The target is a bacterial glutaredoxin.

Target sequence: MNKPSTEEIIRRQIADNPVIIYMKGSPEAPECGFSAKAIAALNTTSADLAFVNVLQAPFIRERLPKVSGWPTFPQLFVNGELIGGSDIICEMIDSGELQPLLQQATAAA

Starting minibinder: PSAEEVGRRNFKGISEEEIEQLERLARLLARDGDDDELERLFERFVRRLRRRLPPGERRAFMAYIRRYFLFLLREAQ

This is the structural model for those sequences.
Amino acid sequence: MNKPSTEEIIRRQIADNPVIIYMKGSPEAPECGFSAKAIAALNTTSADLAFVNVLQAPFIRERLPKVSGWPTFPQLFVNGELIGGSDIICEMIDSGELQPLLQQATAAA
Amino acid sequence: PSAEEVGRRNFKGISEEEIEQLERLARLLARDGDDDELERLFERFVRRLRRRLPPGERRAFMAYIRRYFLFLLREAQ
Repeated sequence: MNKPSTEEIIRRQIADNPVIIYMKGSPEAPECGFSAKAIAALNTTSADLAFVNVLQAPFIRERLPKVSGWPTFPQLFVNGELIGGSDIICEMIDSGELQPLLQQATAAA
Repeated sequence: PSAEEVGRRNFKGISEEEIEQLERLARLLARDGDDDELERLFERFVRRLRRRLPPGERRAFMAYIRRYFLFLLREAQ
């Protein structure tokens, strides 16, 4: 069995984690204003977040935009679907669009 | 890159000029992806455009952006 490519690792992370964010830093210690903004917004929800700190995973940082088609960080995935970056995350929380998706994803354990 | 190859659409409430501006930002990010200012401009512009669309068109709009960016990355090979 060959070792998985970075793309295969990413797809498995997204498949195995109903809510996962790729960010600079961690939810407890964001290292970028965009990541901090997204985490602050997500903290207003009850979502249980998996995360990847891309500053500690340079292969994932380089490859993820080529897998997702999204050029910025952070990137949030819910049930395998890219939600977007920081401003889209915040917008969807403000509008109420994101909360049902987060609740469905975390309830389906 | 032609709009037909990427599946570009006219989105109601978003002008052709605004789509072209979004595509220019995507091209710059495909080259210089760690530029905080470009990232901020892109995020704000996408949010502003997405907000104008009916909820039923928002996923298609986001899908178009992703397809366009993936197309740009393939051309950079």

All structures and binding outcomes described here are computed predictions, not measurements.

After E39W+E43R, the predicted affinity for the target is far lower. Both positions lie on the binder's second helix. In the starting design, E39 rests against the target's T72, while E43 hydrogen-bonds to T72 and to the backbone of the target's S86 and D87. The variant cannot be placed reliably, so its contacts are unknown. Arginine cannot accept hydrogen bonds as a carboxylate does, and tryptophan may be too bulky, but neither is tested alone. The starting design remains the best design so far.

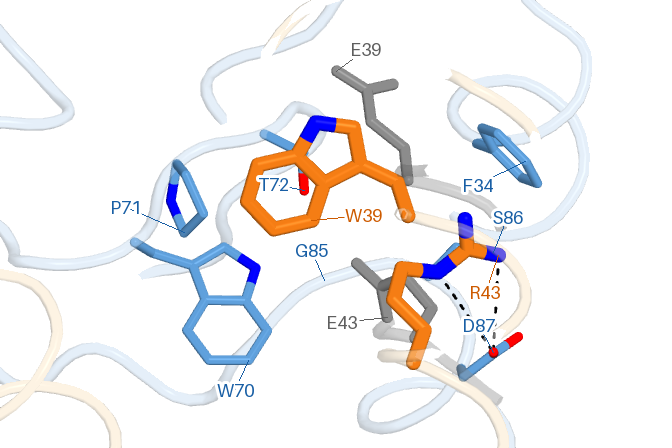
E43R and E39W near the target's F34, T72, S86 and D87, with old side chains gray, new ones orange and target residues blue. Dashes in these pictures mark polar contacts in a single prediction; the text follows the consensus of the predictions, so the two can differ.

Under V46L+L73M, modelled binding is worse, and the pair is dropped. The binder's V46, on the second helix, touches the target's W70 and I88, whereas leucine keeps only W70. On the third helix, M73 meets the target's K66 just as L73 does. New salt bridges form to the target's K24 and R61, but the binder's E43 loses its backbone hydrogen bonds, which may outweigh them.

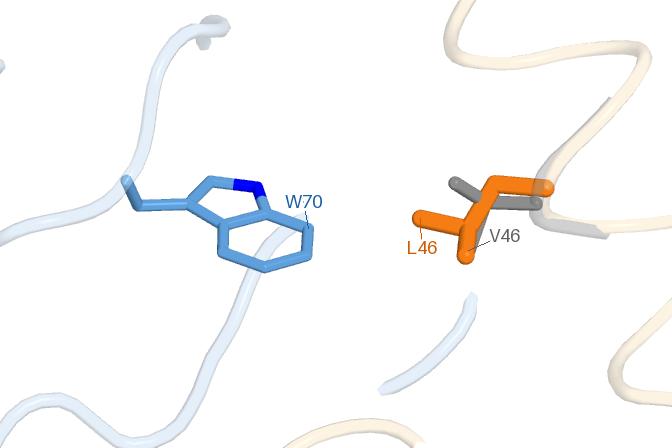
V46L beside the target's W70, with the old binder laid onto the new pose.

With E39H+R50Y in place, binding is predicted to be stronger than for the starting design. The binder's H39 adds a hydrogen bond to the target's T72 and a contact with F34. Further along the second helix, R50 touches the target's M92 and forms a salt bridge with E97. Tyrosine instead lies against I88, E91, M92 and E97 and hydrogen-bonds to E97, its ring and hydroxyl suiting this partly nonpolar, partly acidic patch. Either substitution may account for the gain, and both are carried forward in the new best design so far.

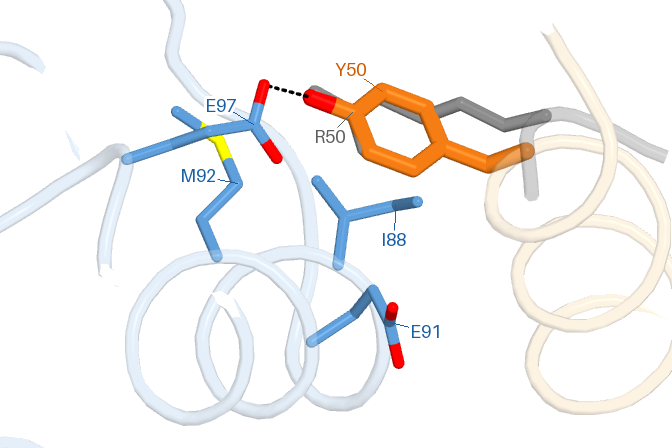
R50Y among the target's I88, E91, M92 and E97.

In silico, I14V+R44K should leave affinity about the same. Binder position 14, in a loop, makes no lasting target contact with either side chain, and position 44 only grazes the target's D87 as arginine or lysine. Conservative changes this peripheral probably have little to act on, and neither is kept.

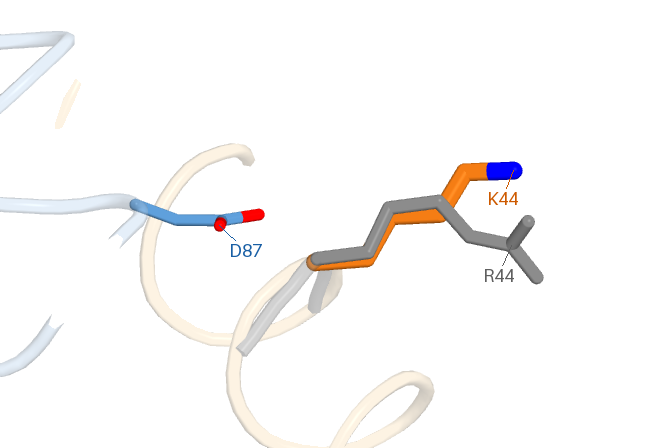
R44K near the target's D87.

After R59K+R66K, the computed affinity is essentially unchanged. On the binder's third helix, position 59 gives up its salt bridge with the target's E81, and position 66 keeps the target's L82 but loses G69. Those two lost contacts appear dispensable. The best design so far retains both arginines.

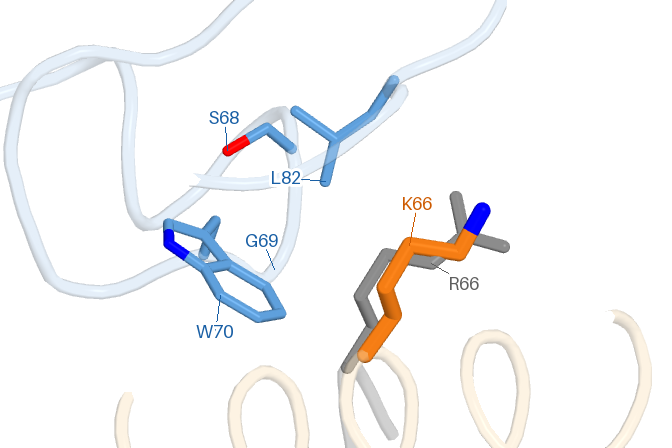
R66K beside the target's S68, G69, W70 and L82.

Under F42W+R47K, predicted binding is worse, so both are set aside. The larger ring at binder position 42 adds the target's P71 to its contact with W70. Lysine at 47 still touches the target's D87 and E91, but loses arginine's contact with C90 and its salt bridges to E91 and D94. Those losses could explain the decline, though the tryptophan may equally be a poor fit.

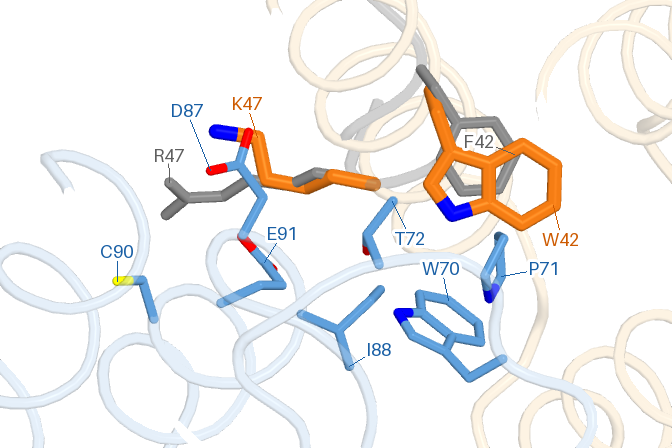
R47K and F42W with the target's W70, P71, D87, C90 and E91.

With E43S+R59I in place, binding is expected to be far weaker than for the best design so far, which stands. The binder's S43 hydrogen-bonds to the target's D87, but glutamate's bonds to T72 and the S86 backbone are gone, probably because serine is too short. I59 loses the salt bridge to the target's E81. Since that bridge is lost without evident cost in the R59K step, position 43 is the likelier cause.

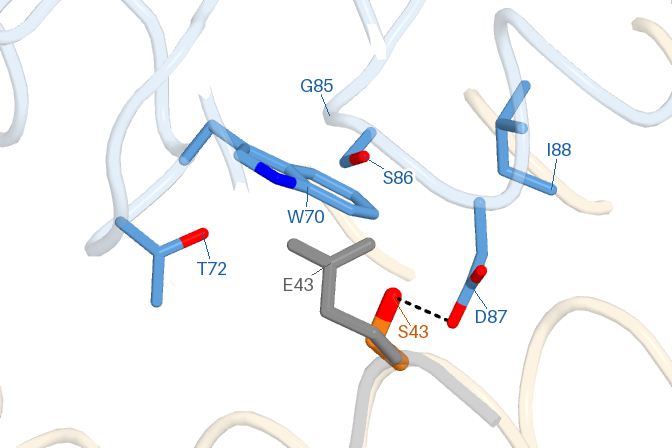
E43S near the target's T72, G85, S86 and D87.

In silico, E43M+L73I should lower affinity sharply, and the variant is discarded. Methionine has roughly glutamate's reach and touches the target's W70, G85 and D87, but makes none of its hydrogen bonds. The binder's residue 73 moves from the target's P65 to K66, and its Y50 loses hold of the target's E97. Filling the space at 43 seems insufficient, even when this removes a negative charge next to the target's D87.

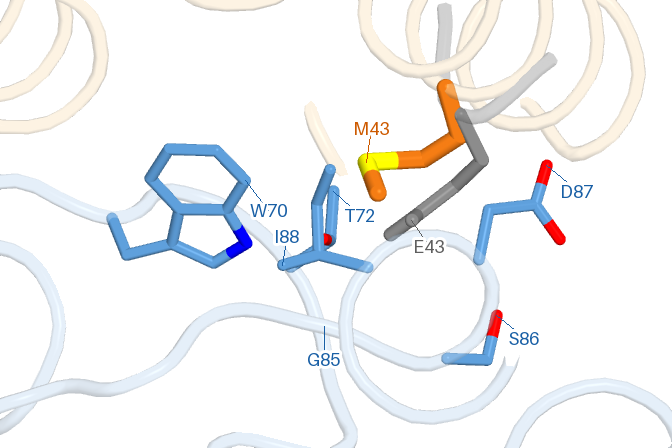
E43M near the target's W70, T72, G85, S86 and D87.

After R40L+E43H, the modelled affinity is much lower, and neither substitution is retained. The binder's L40 keeps the contact R40 makes with the target's F34. H43 preserves a hydrogen bond to the target's T72 but loses those to the backbone of S86 and D87. Every replacement tried at 43 comes with a large predicted loss, each alongside a different substitution, which suggests that the site needs a carboxylate able to reach both T72 and that backbone.

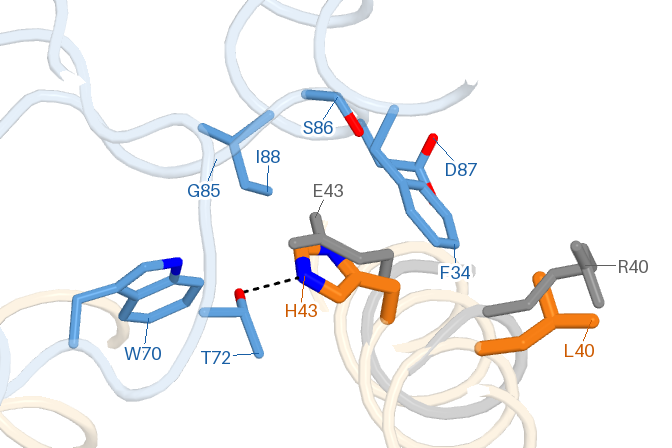
E43H and R40L with the target's F34, T72, G85, S86 and D87.

Under V46I+M62K, computed binding is largely unaffected. The binder's I46 touches the target's I88 as valine does. On the third helix, M62 lies against the target's W70 and I88, whereas lysine gives up both for a hydrogen bond to the backbone of I83. The polar contact may offset the lost nonpolar ones. The best design so far keeps V46 and M62.

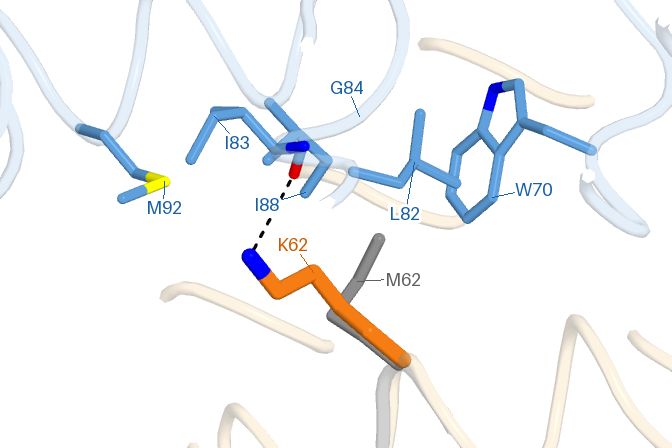
M62K near the target's W70, I83 and I88.

With V46W+R66Y in place, predicted binding is far weaker than for the best design so far, and the pair is rejected. No dependable bound arrangement emerges, so there are no new contacts to compare. Tryptophan is plausibly too large for the space the binder's V46 occupies beside the target's I88. Tyrosine might also disturb the place R66 holds by the target's G69 and L82.

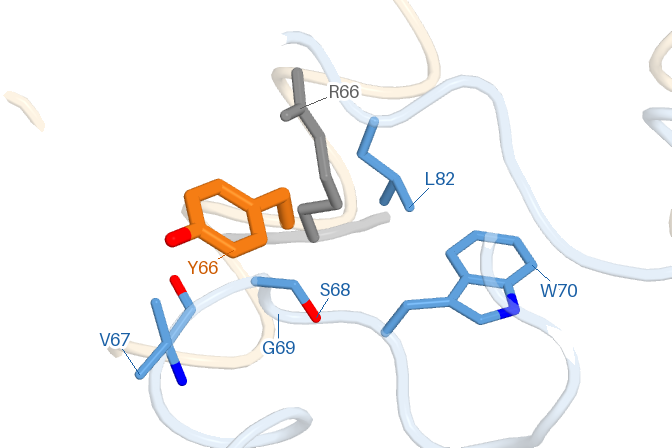
R66Y near the target's S68, G69 and L82, with the variant laid onto the earlier design's pose.

In silico, H39I+R47V should not appreciably alter affinity. The binder's I39 keeps the target's F34 and T72 without histidine's hydrogen bond. V47 forfeits the salt bridges to the target's E91 and D94, but touches D87, I88 and E91 and puts no positive charge near the target's K37. Nonpolar contact can apparently stand in for those bridges, so their loss alone may not explain the F42W+R47K result. Neither substitution is adopted.

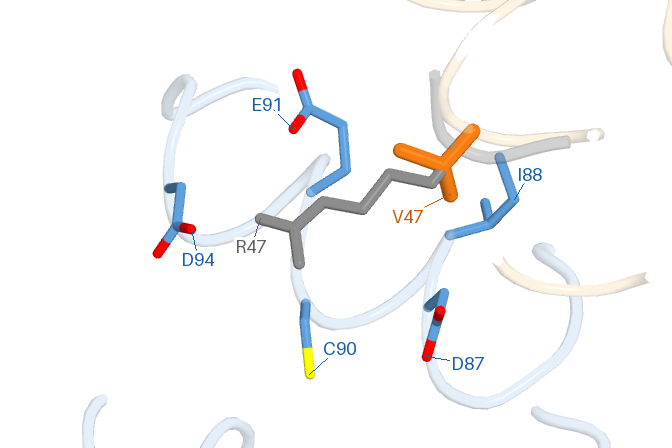
R47V among the target's D87, I88, C90, E91 and D94.

After Y50K+F69Q, the expected affinity is far lower, and both aromatic residues stay. The binder's K50 only brushes the target's I88, E91 and M92 and makes no bond to E97. On the third helix, Q69 still meets the target's G69 and P71, though with a polar amide in place of a ring. The contacts point more to position 50, but either change could contribute.

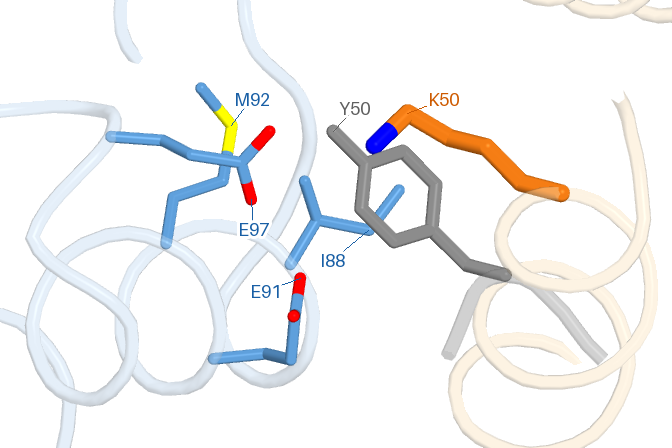
Y50K beside the target's I88, E91, M92 and E97.

Under R47G+I65L, modelled binding is much worse, so the best design so far is unchanged. The binder's L65 touches the target's W70 as isoleucine does. G47 retains only a marginal contact with the target's D87, and the binder's Y50 loses the target's E97. Given that valine is tolerated at 47, the likely problem is having no side chain to cover this surface, perhaps together with glycine's tendency to loosen a helix.

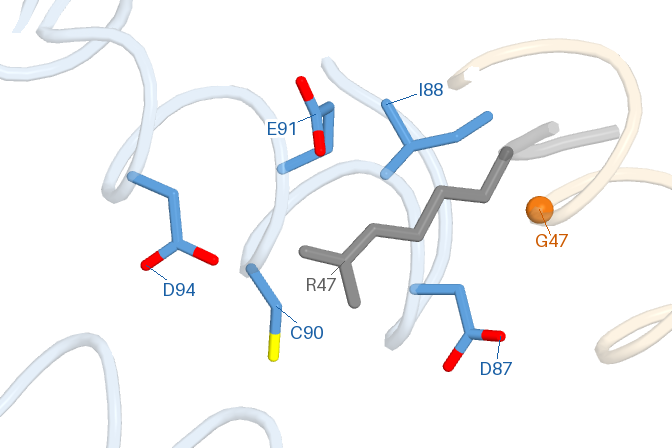
R47G near the target's D87, I88, C90, E91 and D94.

With A26L+M62I in place, binding is predicted to be stronger than for the best design so far. On the binder's first helix, A26 has no persistent target contact, while leucine reaches the target's P71, a natural partner for a nonpolar side chain. I62 keeps methionine's contacts with the target's W70 and I88. The binder's H39 also switches its hydrogen bond from the target's T72 to the backbone of F73. Both substitutions are carried forward.

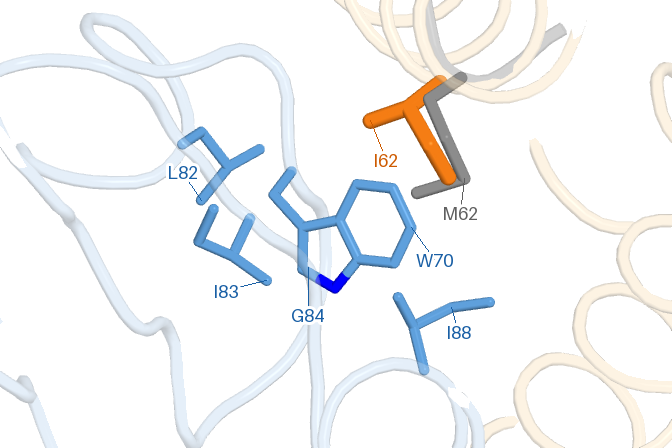
M62I beside the target's W70, I83 and I88.

In silico, L53T+I62M should leave affinity about where it is. Binder position 53 lies in a loop and stays clear of the target, and the restored M62 touches the target's W70 and I88 as isoleucine does. This near-equivalence suggests that A26L supplies most of the preceding gain. L53 and I62 are retained.

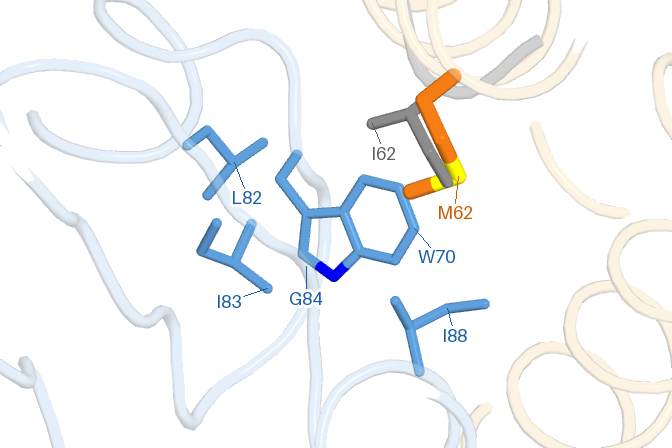
I62M beside the target's W70, I83 and I88.

The best design overall carries A26L+E39H+R50Y+M62I. It is predicted to bind far better than the starting design, with a confidently modelled interface.

Final sequence: PSAEEVGRRNFKGISEEEIEQLERLLRLLARDGDDDELHRLFERFVRRLYRRLPPGERRAFIAYIRRYFLFLLREAQ

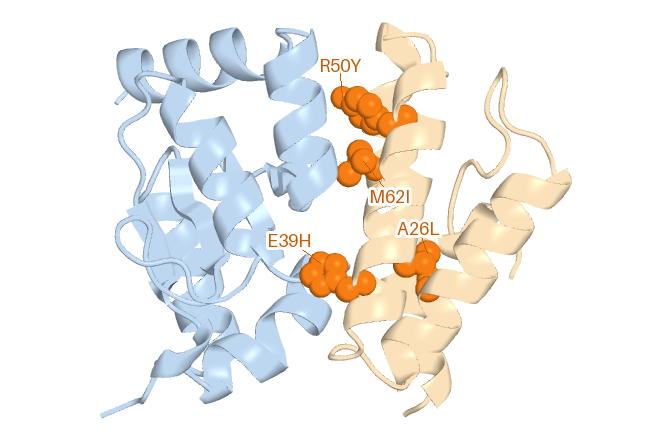
The final complex, with the target pale blue, the binder pale orange and the side chains that differ from the start as orange spheres.

The predictions favor a binder that anchors a glutamate at position 43 to the target's T72 and the backbone of S86 and D87, then surrounds the target's W70, P71 and I88 with nonpolar side chains. Here that means leucine at 26 and 29, phenylalanine at 42 and 69, valine or isoleucine at 46, isoleucine or methionine at 62, and isoleucine at 65. They also favor tyrosine at binder position 50, spanning the target's I88, M92 and E97, histidine or isoleucine at 39 against the target's F34 and T72, and arginine or valine at 47 over the target's D87 and E91.

The changes to avoid, all judged from paired substitutions, are replacing the binder's E43, putting leucine or tryptophan at 46, leaving 47 without a side chain, combining F42W with R47K, and removing the rings at 50 and 69 together. The binder's loop positions 14 and 53, and the conservative swaps at 44, 59 and 66, appear to matter little to predicted binding.